Designing a minibinder against the flagellar secretion chaperone FliS

The surface of FliS covered by the binder was largely helical, with hydrophobic and aromatic side chains interspersed among lysines, arginines and glutamates. The starting binder, 65 residues long, laid three helices across it. All structures and binding outcomes here were predicted by computer, not measured.

Target sequence: MNAYTKNARAAYVKKDLENLSREEIVVKLYEALRIRLQAAIEEINDGNIARKAEHLSRGLAIVLELQASLDMEQGGEIAVNLNSLYNYLVSDLVTANLKNDTQKIVEALKVVEPLLEAWTEIARGKKSEARPEGENVEYVASSSQPDLTAINY

Starting binder: MSSFEEAKSFYKKSSDLRRAFLRAYEAGGSAESLAGLIVDASKAAEILENYEEFLEFLERLEEEE

Modelled complex:
């Protein structure tokens, strides 16, 4: 194992993340968490217990970092509720890891998904808010433009 | 039974929190001021080490289907 290789990889990943807003970094953590949990379910189903343990260990690290990032003084009730959800996720995933219980992982995913949706919407709003906007721009009457978020901007 | 009911409770809490986040953001809040999150890019990078390799693994797995 090569210390220079590890340092170069860490610097590359850090540089990639430094171009993101804090909300976008949170989204990346949640996306990685979701992917790790989905992979763990598949590895359990395939009998690959060592690979499952790696995915759950990585997922648990993400949950713990999100929890450690909470500022209970500034975040108020939202931070308290997030902390409660993270405590649940840690307990649920530790049990899933010990017992190879895919149902516990499915339950964790159901908790993660609404949170990921919220952070994604907030991150999208931060991008829009960064644009300068004229006050006189009125709404377009085209209610049949269904995929404005998918257009070539 | 209690495990199933516990899971339902936390799913509901997560859904309620999703709505609370979006409402507070529309009122002019920020993710940091609402949740108190202080996300460090250096720490996030450390945790996400090998994330790109993992994504490549998932893509290969999907293509084999």
């Amino acid at each position: 194992m090569n210390a220079y290789t590890k340092n170069a990889r860490a610097a590359y990943v850090k540089k990639d993340l430094e171009n993101l807003s804090r909300e976008e970094i949170v989204v990346k953590l949640y996306e990685a968490l979701r992917i790790r949990l989905q992979a763990a379910i598949e590895e359990i189903n395939d009998g690959n217990i060592a690979r499952k343990a790696e995915h759950l260990s990585r997922g648990l690290a993400i949950v713990l970092e999100l929890q450690a990032s909470l500022d209970m003084e500034q975040g108020g009730e939202i931070a308290v509720n997030l902390n409660s959800l993270y405590n649940y996720l840690v307990s649920d995933l530790v049990t899933a890891n010990l017992k190879n219980d895919t149902q516990k992982i499915v339950e964790a995913l159901k908790v993660v998904e609404p949170l990921l949706e919220a952070w994604t919407e907030i991150a999208r709003g931060k991008k829009s808010e960064a644009r300068p906007e004229g006050e006189n721009v009125e709404y377009v009457a085209s209610s049949s433009q269904p995929d404005l978020t998918a257009i070539n901007y | 039974m209690s495990s199933f009911e516990e899971a339902k409770s936390f799913y509901k809490k997560s859904s309620d929190l999703r709505r609370a986040f979006l409402r507070a953001y529309e009122a002019g809040g920020s993710a940091e001021s609402l949740a108190g999150l202080i996300v460090d890019a250096s720490k996030a990078a450390e945790i996400l080490e090998n994330y790109e390799e993992f994504l490549e693994f998932l893509e290969r797995l999907e293509e084999e289907e």

Each step made one or more replacements in the running best, which changed only when a variant surpassed it.

1. For A7I+L58P, predicted binding to the target was steady. In helix 1, binder position 7 traded target E107 for L85, while position 58 had no lasting contact before or after. The pose shifted, and binder E6 and F10 left target Y88, perhaps cancelling any hydrophobic gain. The starting design was kept.

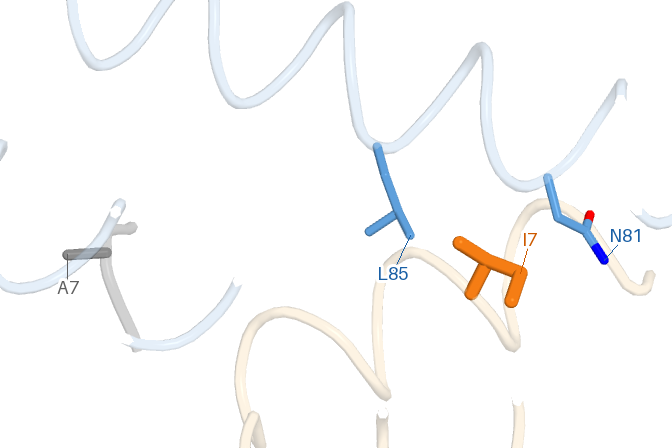
A7I near target N81 and L85, with the old binder laid onto the new pose, the old side chain gray, the new one orange and target residues blue. The close-ups each come from a single predicted structure, whose polar contacts are dashed; the text counts only contacts that most of the models share.

2. V39L was likely a wash. The longer side chain, in a binder loop, kept target I25 and also reached R22. The pose shifted too, with binder F4 taking over from F10 against target Y88. The starting design stayed.

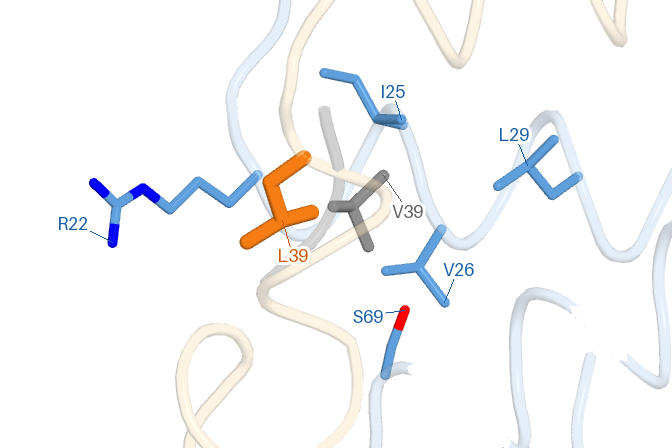
V39L among target R22, I25, V26, L29 and S69.

3. With S33E+R60Y, the binder was predicted to hold the target more tightly, and it became the running best. Binder position 33, in helix 2, only grazed target Q74 before and after, and position 60 had no consistent partner. Elsewhere, binder E52 gained target V13 and binder A31 lost target E23. These contacts did not explain the gain.

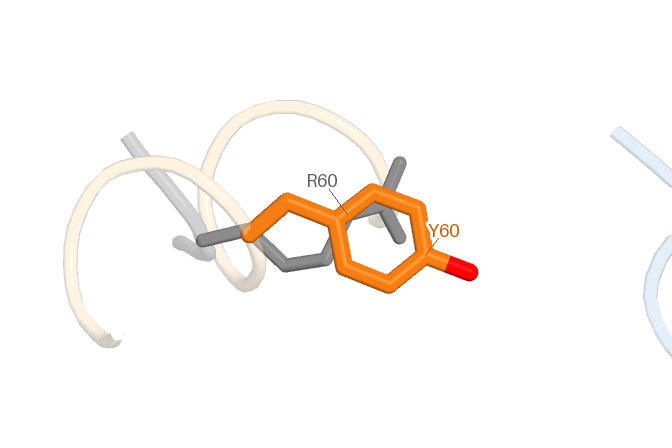
R60Y, with the old binder laid onto the new pose and no target residue close enough to draw.

4. Should the binder carry L17A+G36A, its affinity was expected to fall steeply. Binder L17 had rested against target I78, N81, L82 and L115, and binder G36 had shared a backbone hydrogen bond with target D71. The variant could not be placed reliably and was discarded. Lost hydrophobic bulk at 17 or crowding at 36 could have been responsible.

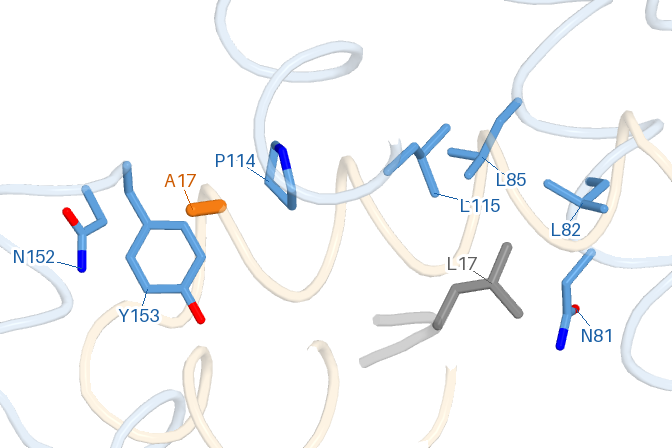
L17A laid onto the earlier pose, near target N81, L82, L85 and L115.

5. For modelled binding, F21L was beneficial, and it was carried forward. The leucine, in helix 1, kept target I78, A118 and W119 but gave up L82 and I122. Binder neighbours A20 and L22 gained target I78 and A118, respectively, suggesting that a smaller side chain let this stretch of helix settle differently.

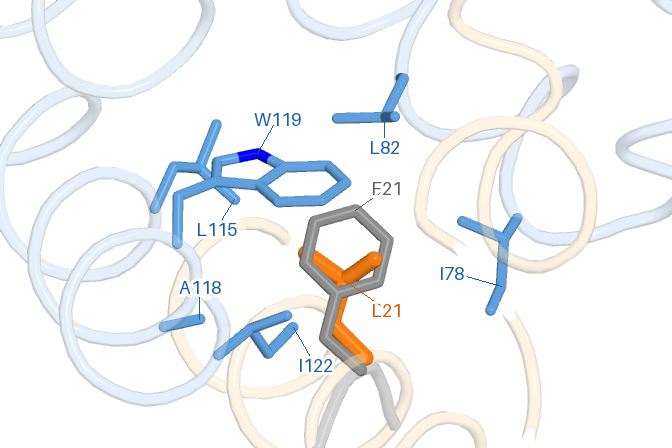
F21L among target I78, L82, A118, W119 and I122.

6. Compared with the running best, the binder carrying L21W+L48E showed a large loss of predicted affinity and was dropped. No dependable pose emerged. Tryptophan may have overfilled the site by target I78 and W119, or glutamate may have buried a charge where binder L48 had met target L17 and L29.

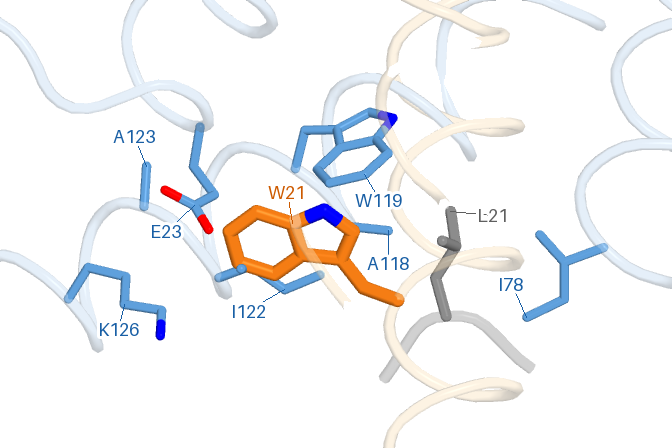
L21W laid onto the earlier pose, near target I78, A118, W119 and I122.

7. For A7L+S14D, computed binding was far lower, and neither replacement was kept. Binder A7 had touched target E107, while binder S14 had hydrogen-bonded to the backbone of target V111 and lain against P114. The variant had no trustworthy placement. Charged aspartate cannot donate a hydrogen bond as serine does, a plausible cause, though A7L may have contributed.

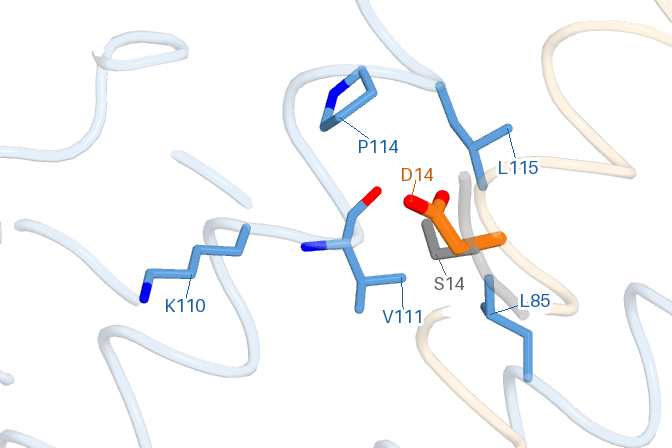
S14D near target L85, K110, V111, P114 and L115.

8. Y11F was likely neutral, and the running best stood. Either ring lay against target K110, suggesting that the hydroxyl added little in this part of helix 1. Farther away, binder F54 lost target A39.

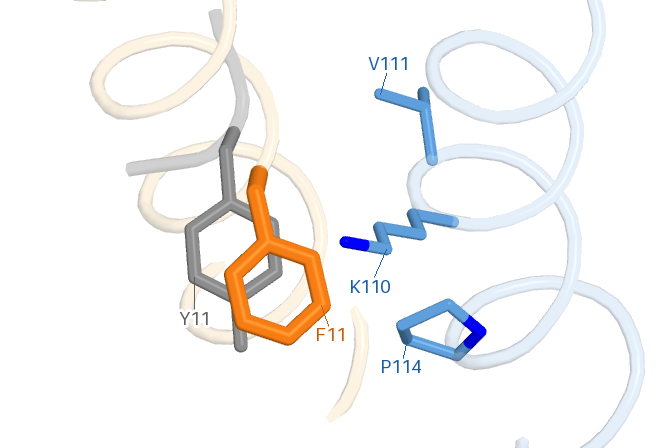
Y11F beside target K110, V111 and P114.

9. As for Y51F, the binder was modelled to grip the target more tightly, and this became the running best. Both rings, in helix 3, contacted target A32 and I35, so the contacts alone gave no explanation. That nonpolar patch may have favored phenylalanine because burying a hydroxyl without a partner is costly.

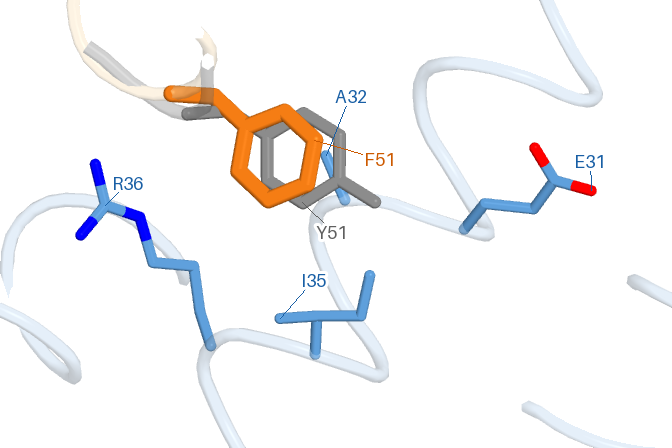
Y51F beside target E31, A32, I35 and R36.

10. With L22F+E33S in the binder, affinity was expected to drop sharply, and the pair was rejected. Binder position 22 moved from target A118 and E121 to I122, and position 33 lost the hold it by then had on target G75 and I78. The pose shifted, breaking the hydrogen bond from binder Y25 to the backbone of target G125. Either the bulkier ring or the shorter serine could have unsettled the fit.

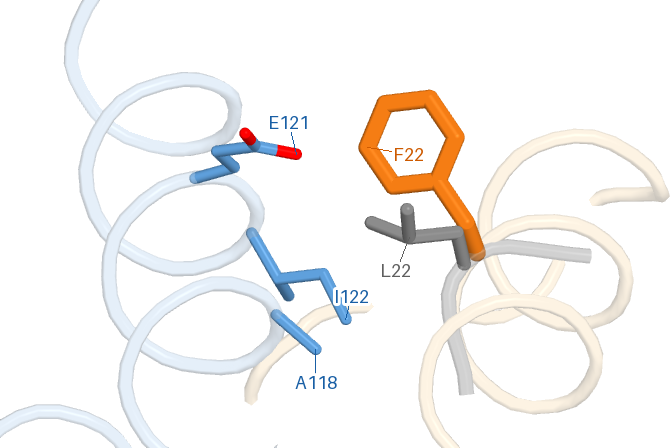
L22F near target A118, E121 and I122.

11. For predicted binding, L21F+G29F was helpful, and both replacements were retained. The restored binder F21 kept target I78 and W119 and exchanged A118 for L82. In the binder loop, F29 reached target L148, where glycine had lacked a stable partner, and the pose shifted. Since leucine had earlier beaten phenylalanine at 21, the loop contact was a tempting explanation, but G29F was never tried alone.

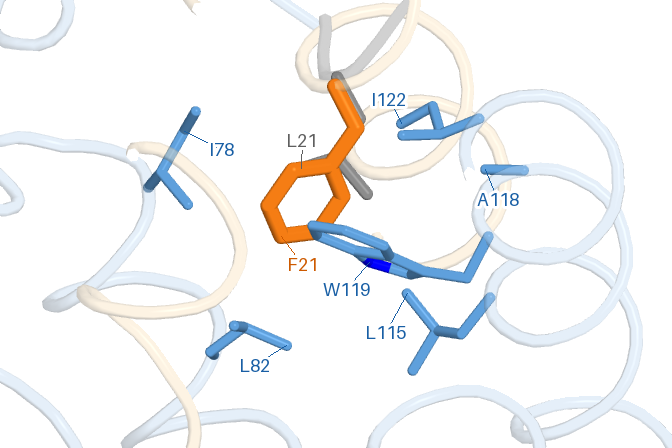
L21F near target I78, L82, A118 and W119, with the old binder laid onto the new pose.

12. Relative to the running best, the binder carrying E6Q showed essentially no change in computed affinity and was not adopted. Both side chains leaned on target Y88, so the charge at this helix 1 position seemed dispensable.

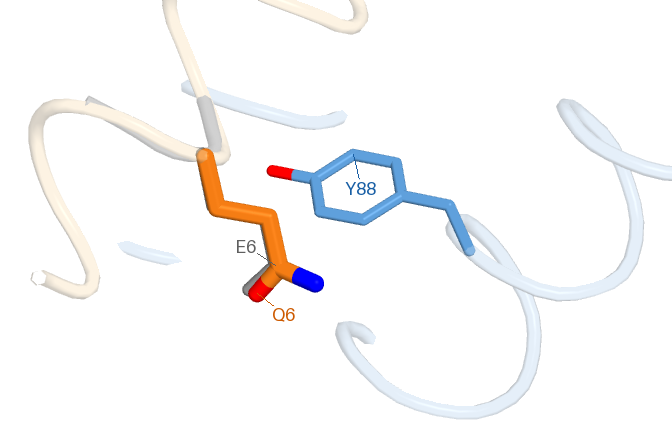
E6Q beside target Y88.

13. For E52Q+E56R, predicted binding was lower, and both helix 3 glutamates stayed. Binder E52 had hydrogen-bonded to target Y12, whereas glutamine only rested against target V13 and K14. Binder E56 had just brushed target K14, and arginine put a like charge close to it. The lost bond and the repulsion could each have hurt.

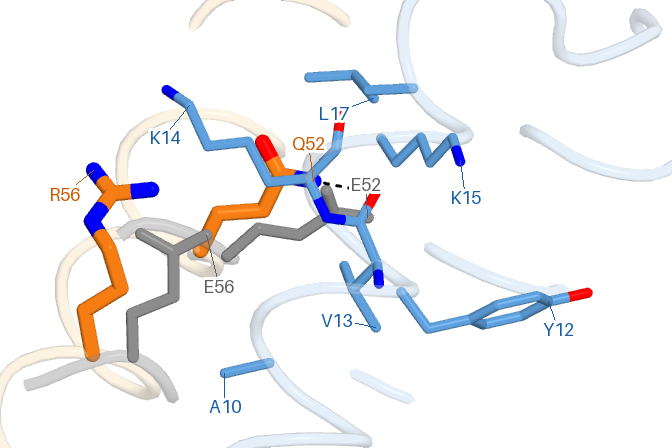
E52Q+E56R near target Y12, V13, K14 and L17.

14. R18Q+E56D was likely a wash and was not carried forward. Binder position 18 exchanged salt bridges with target E117 and E121 for a hydrogen bond to E117, still touching target P114 and A118. Binder D56 formed a salt bridge with target K14, but binder E59 lost its own to that lysine. Gains and losses may have balanced.

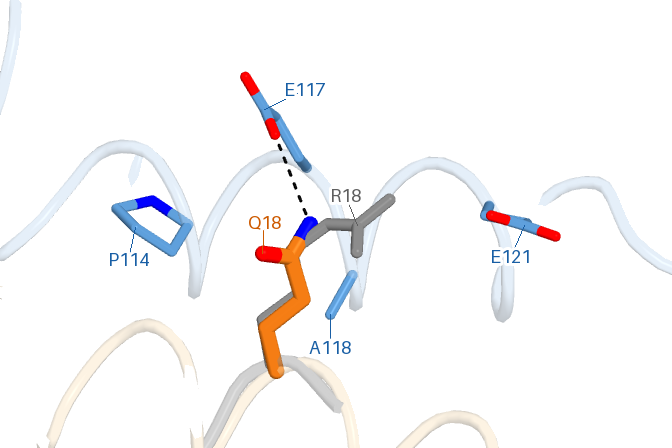
R18Q near target P114, E117, A118 and E121.

15. With Y25V+A41I, the binder was predicted to bind much like the running best, which stayed. Binder V25 kept target I122 but lost K127, including a backbone hydrogen bond. In helix 3, binder I41 settled against target R22 and I25, where alanine had hardly reached I25, possibly making up the difference.

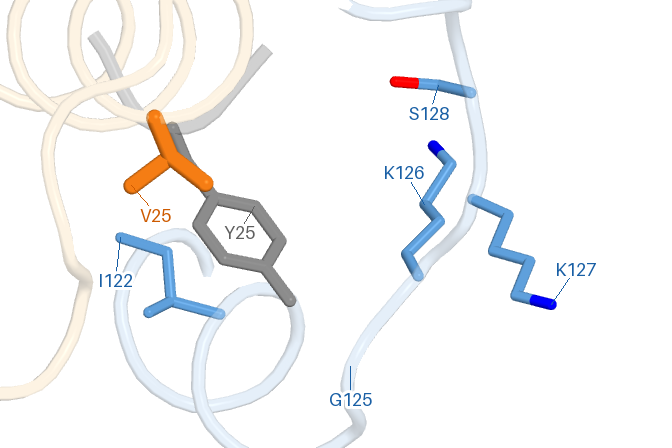
Y25V near target I122, G125, K126 and K127.

16. Should the binder carry G28E+D40Q, its affinity was expected to fall greatly, so both loop replacements were discarded. Binder position 28 lost its faint contact with target K127 and R131, and position 40 lost its backbone hydrogen bond to target S69. These modest changes did not fully explain so large a drop; the loops may have depended on conformations that glycine and aspartate adopt readily.

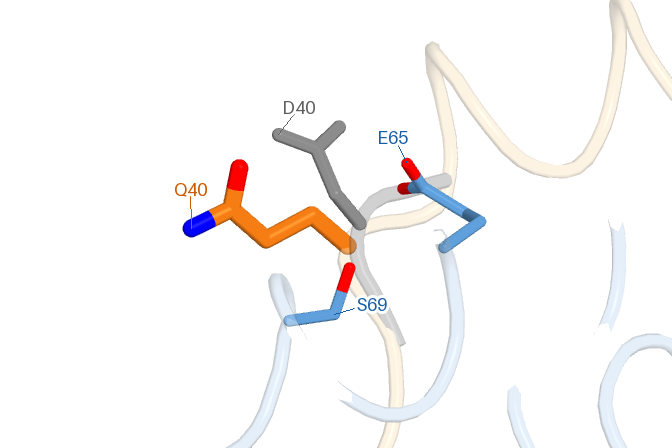
D40Q near target E65 and S69.

17. For modelled binding, D16S was inconsequential, and aspartate remained. Binder D16, in helix 1, had touched target Y153, whereas serine found no regular partner. This contact with the target's last residue apparently mattered little.

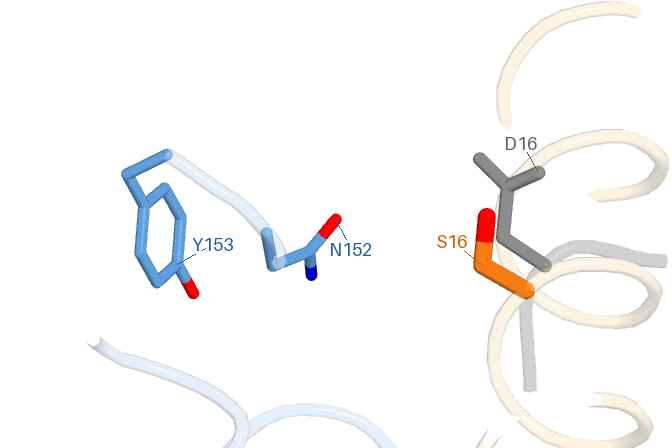
D16S near target N152 and Y153.

18. Against the running best, the binder carrying L34Y showed a large loss of predicted affinity, and leucine stayed. The tyrosine, in helix 2, kept target W119 and added I78, but the pose shifted, parting binder Y11 from target P114 and binder A35 from target R22. The larger, more polar ring probably could not fit without displacing the binder.

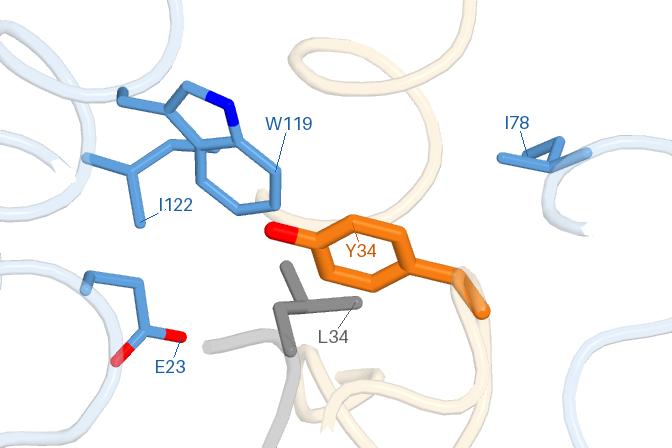
L34Y near target E23, I78, W119 and I122, with the old binder laid onto the new pose.

The best design overall came from step 11 and was predicted to bind far better than the start. It carried G29F+S33E+Y51F+R60Y, with position 21 back at phenylalanine.

Final binder: MSSFEEAKSFYKKSSDLRRAFLRAYEAGFSAEELAGLIVDASKAAEILENFEEFLEFLEYLEEEE

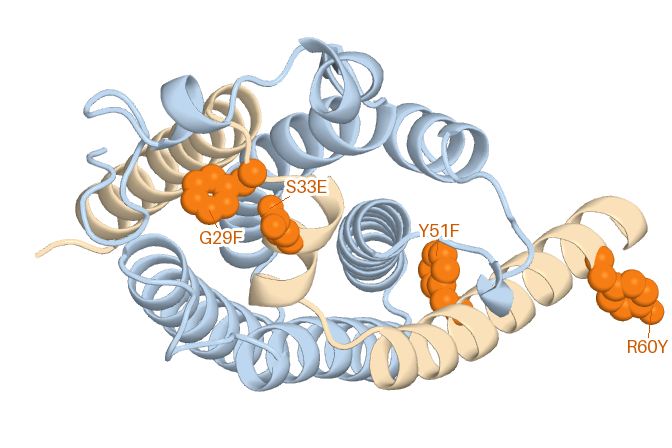
The whole final complex, with the target pale blue, the binder pale orange and side chains that differ from the start as orange spheres.

The predictions favored a hydrophobic center of well-matched size against target I78, L82 and W119: leucine at binder positions 17 and 34, and leucine or phenylalanine at 21. In binder helix 3 they favored phenylalanine over tyrosine at 51, facing target A32 and I35, with leucine retained at 48 against target L17 and L29. Binder F29, reaching target L148, and binder E33, finally salt-bridged to target R131, each arrived in a favorable pair, as did Y60, so their separate worth stayed uncertain.

Around that center, the favored design kept hydrogen bonds from binder S14, D40 and E52 to target V111, S69 and Y12, respectively, and acidic side chains near target K14. Binder positions 6, 11 and 16 tolerated modest replacements. The clearest thing to avoid in the binder was tyrosine at 34. With less certainty, since they came in pairs, the predictions also disfavored alanine at 17, negative charge at 14 or 48, tryptophan at 21, phenylalanine at 22, serine at 33, glutamine at 40 or 52, arginine at 56, and giving up the glycines at 28 and 36.